Q: The target is a bacterial arsenic resistance transcriptional regulator: MNEPITPTVLFKSLADDTRTKITLLIAREGELCVCELTAALEQSQPKISRHLALLRSSGLLADRRQGQWVYYRLHPELPTWVTEVLKGVVDANQQWLDTETKRLCEMNDRPVNQTVCG

The starting design is a 94-residue minibinder: GPTAEEMFDVFAHIYDDPELQRRVREILGALANDLGPEFLAEFRRKYEQYQAGGPETPEQFVLAYVEALPSEEAFDRLEEALDELEREFGLLPD

Predicted complex (target, then binder):
């Protein structure tokens, strides 16, 4: 991340249902791949990829590669105030993510990181 | 290296339907023309950063295109056009 994320950048990045759900799911799970996000949100892979690109460009997410898999996580250099805001939103809005959580847990081909389902 | 039109075509091949691919290429080209040559230069630069010694993938072109966009407004224009198209072709719910 070249510049610290500002409140305006954070809130603009999250002014969309798809991007907010992606970000909150990642904040809760630690990391997720495109296939998990596609399944959870029932959106096309191209659409998920476009929103991930925007979130990465804003400095909110970072990716890491492991073999052929690309995983997205919260950027490790995010200021504490950002991670505290996201945690508060996740904690207060678990029900808003219930449908996506159910889809994620029902997924047959998840990578090895499956922390929320049990 | 690939032309802009060739890179749009690779992006479009993330979709399977030939008519959808054609429509996607048109959207990508129209927006790129509206944004101008500075966008195209940044698009190519981002693509080169993602390219490894191996086959090109449509994902690289999605990442390169989106990350080259100069503003959230430009992203919203792209997203609105692609969402409408994906709904027309049954890839997204109404």
């Amino acid at each position: 991340m070249n510049e610290p994320i500002t409140p305006t950048v954070l809130f603009k990045s999250l002014a969309d249902d798809t991007r907010t759900k992606i970000t909150l799911l990642i904040a809760r799970e630690g990391e997720l791949c495109v296939c998990e996000l596609t399944a959870a949100l029932e959106q096309s892979q191209p659409k998920i990829s476009r929103h991930l690109a925007l979130l990465r460009s804003s400095g909110l997410l970072a990716d890491r590669r492991q073999g052929q898999w690309v995983y997205y996580r919260l950027h490790p250099e995010l200021p504490t105030w950002v991670t505290e805001v996201l945690k508060g939103v996740v904690d207060a809005n678990q029900q808003w993510l219930d449908t996506e959580t159910k889809r994620l847990c029902e997924m047959n081909d998840r990578p090895v990181n499956q922390t929320v389902c049990g | 290296g690939p032309t802009a039109e060739e890179m749009f075509d690779v992006f479009a091949h993330i979709y399977d339907d030939p008519e959808l691919q054609r429509r996607v290429r048109e959207i990508l080209g129209a927006l790129a023309n509206d944004l101008g040559p500075e966008f195209l230069a940044e698009f190519r630069r981002k693509y080169e950063q993602y390219q490894a010694g191996g086959p090109e993938t449509p994902e690289q072109f999605v990442l390169a295109y989106v990350e080259a966009l100069p503003s959230e407004e430009a992203f919203d224009r792209l997203e609105e056009a692609l969402d409408e198209l994906e709904r027309e072709f049954g890839l997204l719910p109404d």

Where do they meet?

A: Mainly along the target helix running from Q45 to S58, with Q43 and S44 in the preceding loop and V9, K12, S13, D16 and R19 nearby. All structures and binding outcomes here are computed, not measured.

Q: Is the binder's Y15V variant a weaker or stronger partner for the target?

A: Far weaker, by prediction, so the start remains the working design. Binder Y15, in a loop, rests on target P46 and hydrogen-bonds to target R50. With valine, no reliable binding pose emerges. The short side chain probably cannot cover the surface that the ring reaches.

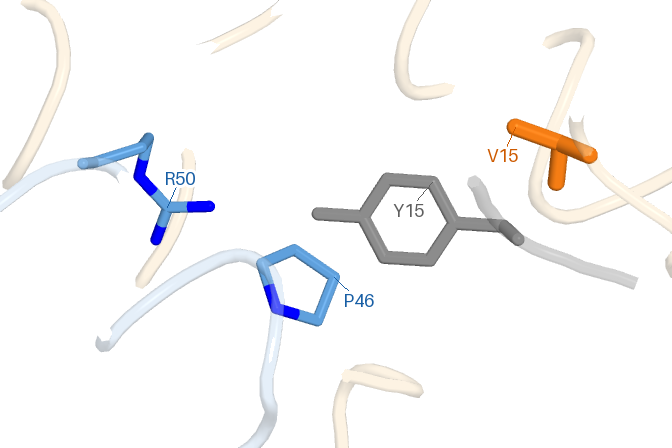
Y15V is overlaid on the earlier pose, with the old side chain gray, the new one orange and target P46 and R50 blue. Dashes in these pictures mark polar contacts in a single prediction; a bond that most other predictions lack is treated as absent in the text.

Q: Does E86D/L92A strengthen binding?

A: No, predicted binding gets much weaker. Binder E86 on helix 5 hydrogen-bonds to target S44 and forms a salt bridge with R50, while the binder's loop residue L92 lies against target Q43 and K47. Shortening both leaves the pose uncertain, and neither edit can be blamed alone.

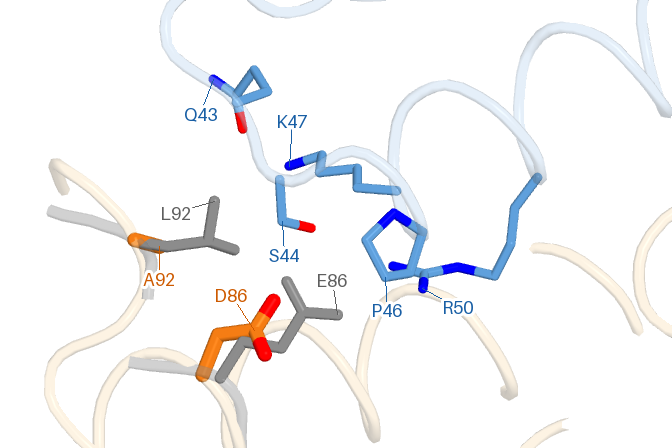
E86D/L92A is overlaid on the earlier pose beside target Q43, S44, K47 and R50.

Q: Is it true that E59Q would leave binding unaffected?

A: No, binding is expected to drop. Binder E59 on helix 4 hydrogen-bonds to target S49, whereas glutamine touches target V34, and binder F75 loses contact with target H51. Removing the charge may shift how the binder sits.

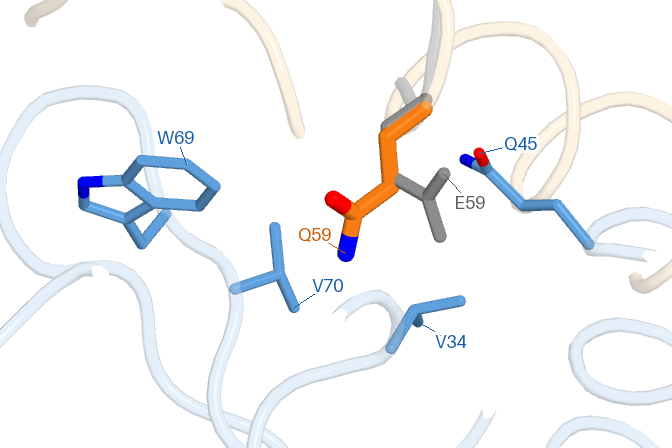
E59Q appears near target V34, Q45, W69 and V70, with the old binder overlaid on the new pose.

Q: Does E79Y make a weaker or stronger partner?

A: A much weaker one, the prediction says. Binder E79 on helix 5 forms salt bridges with target K47 and R50 and a hydrogen bond with H51. Tyrosine yields no dependable pose, plausibly because a bulky neutral ring fits poorly among these polar side chains.

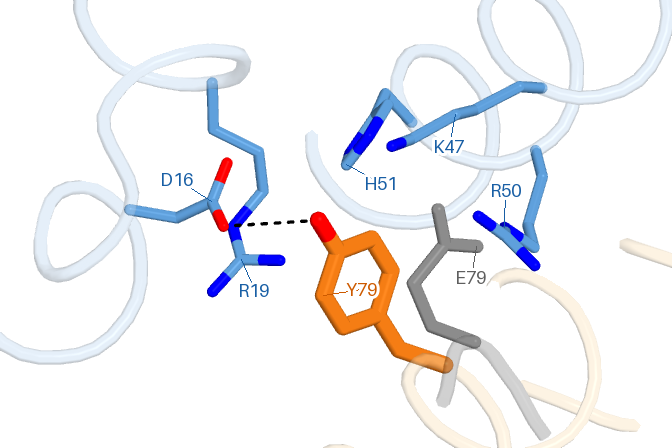
E79Y is shown with target D16, R19, K47, R50 and H51.

Q: Does I14M/L63A strengthen binding?

A: Yes, modelled binding strengthens, and both edits enter the working design. On binder helix 1, I14 touches target P46, while the longer methionine also reaches Q45. On helix 4, alanine gives up most of L63's contact with target A53. Binder F11 also gains contact with target R50. This step does not separate the two edits' effects.

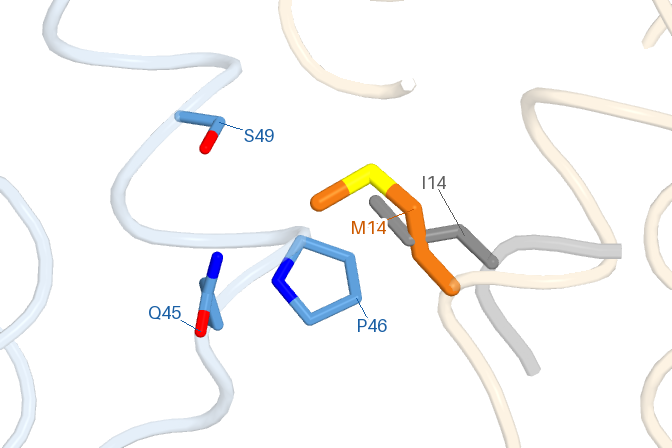
I14M is shown with target Q45, P46 and S49.

Q: Would E79D leave binding unaffected?

A: No, binding is predicted to rise, and the edit is kept. Binder D79 retains the salt bridge to target R50 and the hydrogen bond to H51, but lets go of K47. Binder E72 and D83 gain packing against target K12 and K47 respectively, while binder F11 and Y15 lose their links to R50. The shorter acid may let helix 5 settle more snugly.

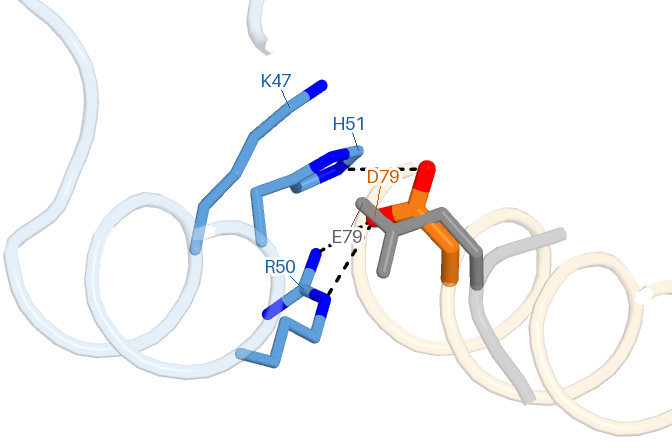
E79D is shown with target K47, R50 and H51.

Q: Is the F61A variant weaker or stronger?

A: Stronger, as modelled, so it becomes the working design. Neither side chain at this helix 4 position touches the target consistently. Binder D79 gains a salt bridge to target K47, which suggests an indirect adjustment, but the contacts do not establish the cause.

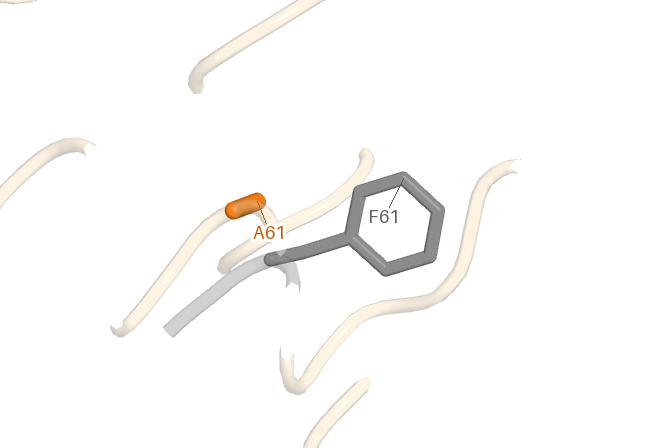
F61A is shown with no target residue close enough to draw.

Q: Does M14F/Y15H improve binding?

A: No, computed binding gets weaker. Binder F14 keeps target Q45 and P46 and adds S49, and H15 still meets P46, but binder D79 loses its bridge to target K47. Touching more residues is evidently not enough, and either edit could be responsible.

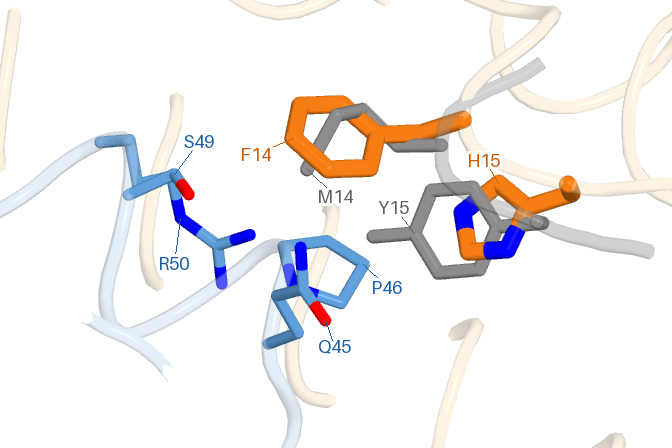
M14F/Y15H is shown with target Q45, P46, S49 and R50.

Q: Is it true that V66M would make no difference?

A: No, predicted binding drops. Binder V66 on helix 4 nestles against target R50, A53 and L54. Methionine loses L54, although binder Y15 regains its hydrogen bond to R50. The compact, branched valine seems to match this surface better.

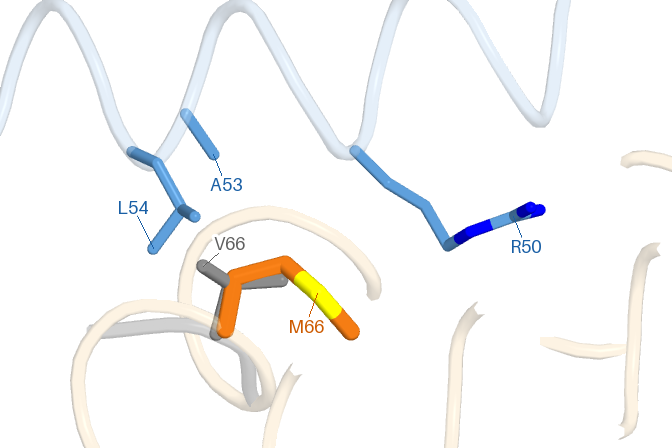
V66M is shown with target R50, A53 and L54.

Q: Is the E67I variant a weaker or stronger partner?

A: Apparently neither, by prediction, so E67 stays. This helix 4 position trades a salt bridge with target R56 for contact with S57. Binder Y50 loses its hydrogen bond to R56, and binder V66 and D79 lose packing on target A53 and H51 respectively, all at little apparent net cost.

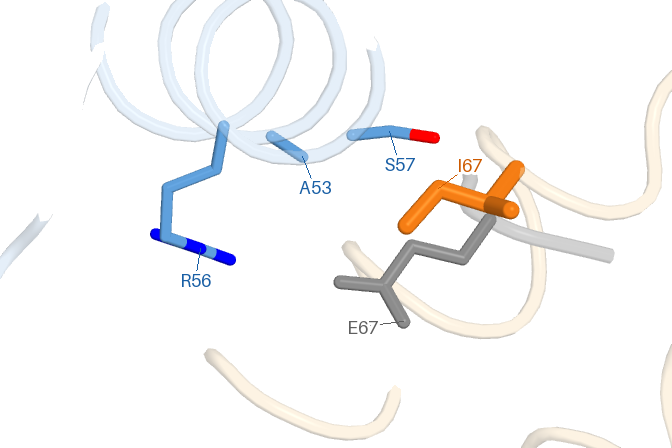
E67I is shown with target A53, R56 and S57.

Q: Does reversing the charge with E67K strengthen binding?

A: No, modelled binding stays about the same, and the edit is not kept. Lysine only grazes target S57. The salt bridge and binder Y50's hydrogen bond to target R56 both disappear, as does binder M14's contact with target Q45. The links to R56 therefore look dispensable.

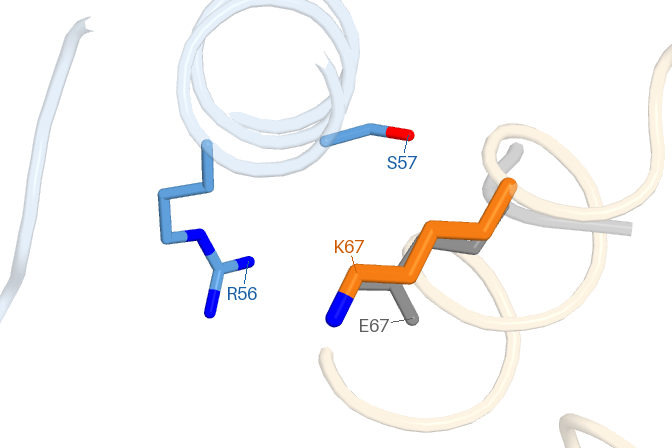
E67K is shown with target R56 and S57.

Q: Would E72F leave binding unaffected?

A: No, binding is expected to rise, and F72 joins the working design. Binder E72 on helix 5 touches only target K12, while phenylalanine lies against K12, S13 and L54. Covering more nonpolar surface probably outweighs the accompanying loss of binder D79's bridge to target K47.

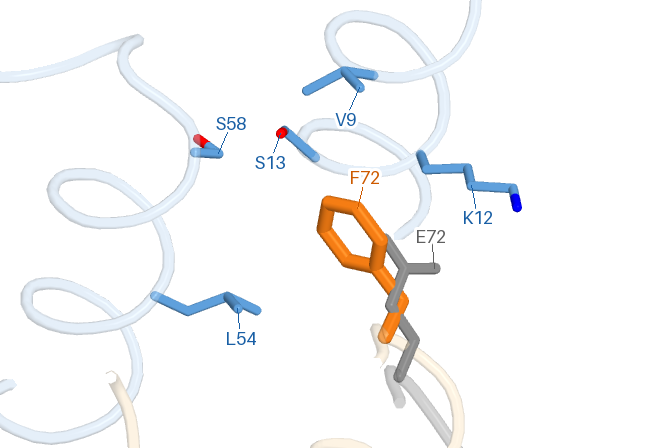
E72F is shown with target V9, K12, S13, L54 and S58.

Q: Is the M14S variant weaker or stronger?

A: Neither, it appears from the prediction, so M14 stays. Serine keeps target P46 but no longer reaches Q45, and binder E59 loses the hydrogen bond it now makes to Q45. Those contacts seem to contribute little in this design.

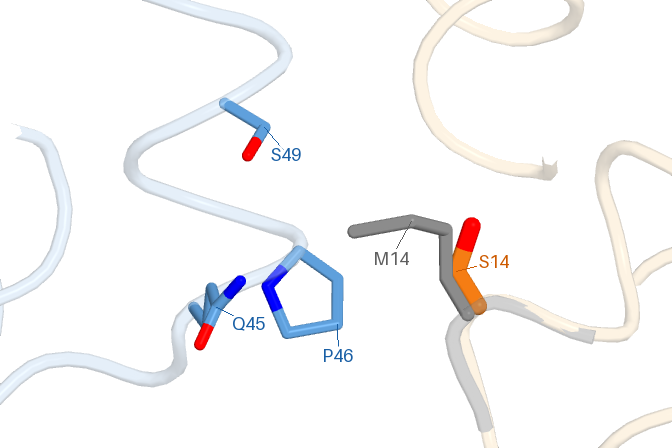
M14S is shown with target Q45, P46 and S49.

Q: Does D79N/D83Q strengthen binding?

A: No, predicted binding is about level, and both aspartates stay. Binder D79 forms a salt bridge with target R50, and D83 with K47 and R50. The amides make hydrogen bonds instead, N79 to target R50 and H51 and Q83 to K47, while binder E86 loses its bond to target S44. These bonds, plus relief of the repulsion between binder D79 and target D16, may offset the lost bridges.

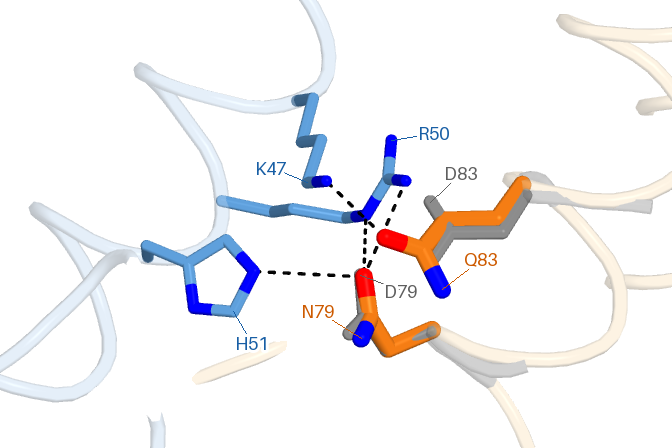
D79N/D83Q is shown with target K47, R50 and H51.

Q: Is it true that V66K would leave binding unaffected?

A: No, computed binding drops sharply. Lysine keeps target R50 and A53 but exchanges L54 for S49. Binder Y50, E59 and V62 lose contacts with target R56, Q45 and R50 respectively, though binder D76 gains a salt bridge to target R19. A positive charge on a nonpolar patch beside R50 is likely costly.

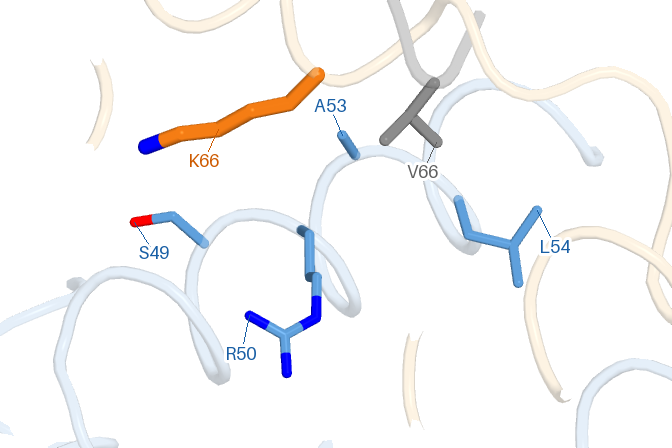
V66K is shown with target S49, R50, A53 and L54.

Q: Does E67W make a weaker or stronger partner?

A: Apparently neither, as modelled, so the working design is unchanged. Tryptophan touches target S57, as glutamate now does, but the salt bridge and binder Y50's hydrogen bond to target R56 are lost. The position seems to tolerate very different side chains.

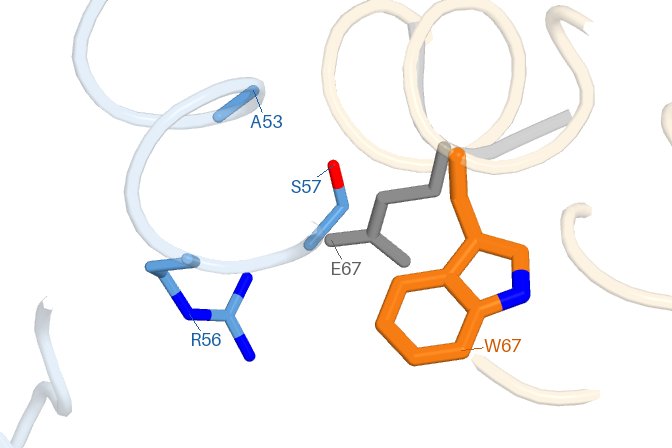
E67W is shown with target A53, R56 and S57.

Q: Which design ranks best overall?

A: The one carrying I14M/F61A/L63A/E72F/E79D, which has a confidently modelled interface and is predicted to bind far better than the start: GPTAEEMFDVFAHMYDDPELQRRVREILGALANDLGPEFLAEFRRKYEQYQAGGPETPEQAVAAYVEALPSFEAFDRLDEALDELEREFGLLPD

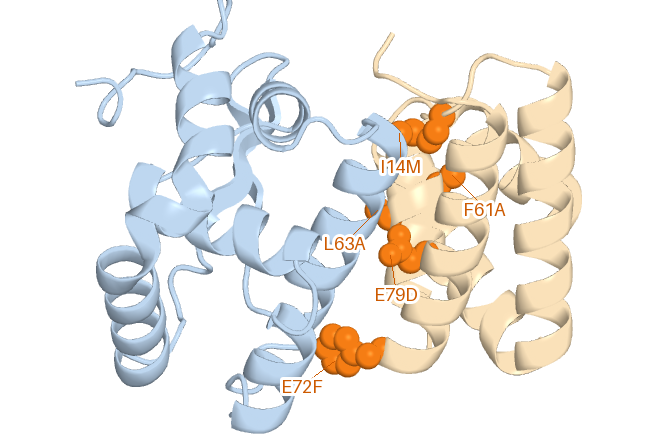
The final complex shows the target in pale blue and the binder in pale orange, with side chains that differ from the start as orange spheres.

Q: What does this target want from a binder?

A: The predictions favor surrounding target R50 with both packing and polar partners. Binder V62, V66, F75 and L82 supply the packing, and an aromatic ring at 72 extends it to target K12, S13 and L54. Position 66 does best with compact valine, worse with methionine and far worse with lysine.

Binder D79, D83 and E86 supply the polar partners around target K47, R50 and H51. A short side chain is favored at 79 and tyrosine is best avoided there, while amides at 79 and 83 together are tolerated.

The predictions also favor keeping binder Y15 against target P46, keeping E59, using alanine at 61, and not shortening E86 and L92 together. There is more freedom at binder position 14, which accepts serine, and at 67, where no replacement tried clearly changes predicted binding.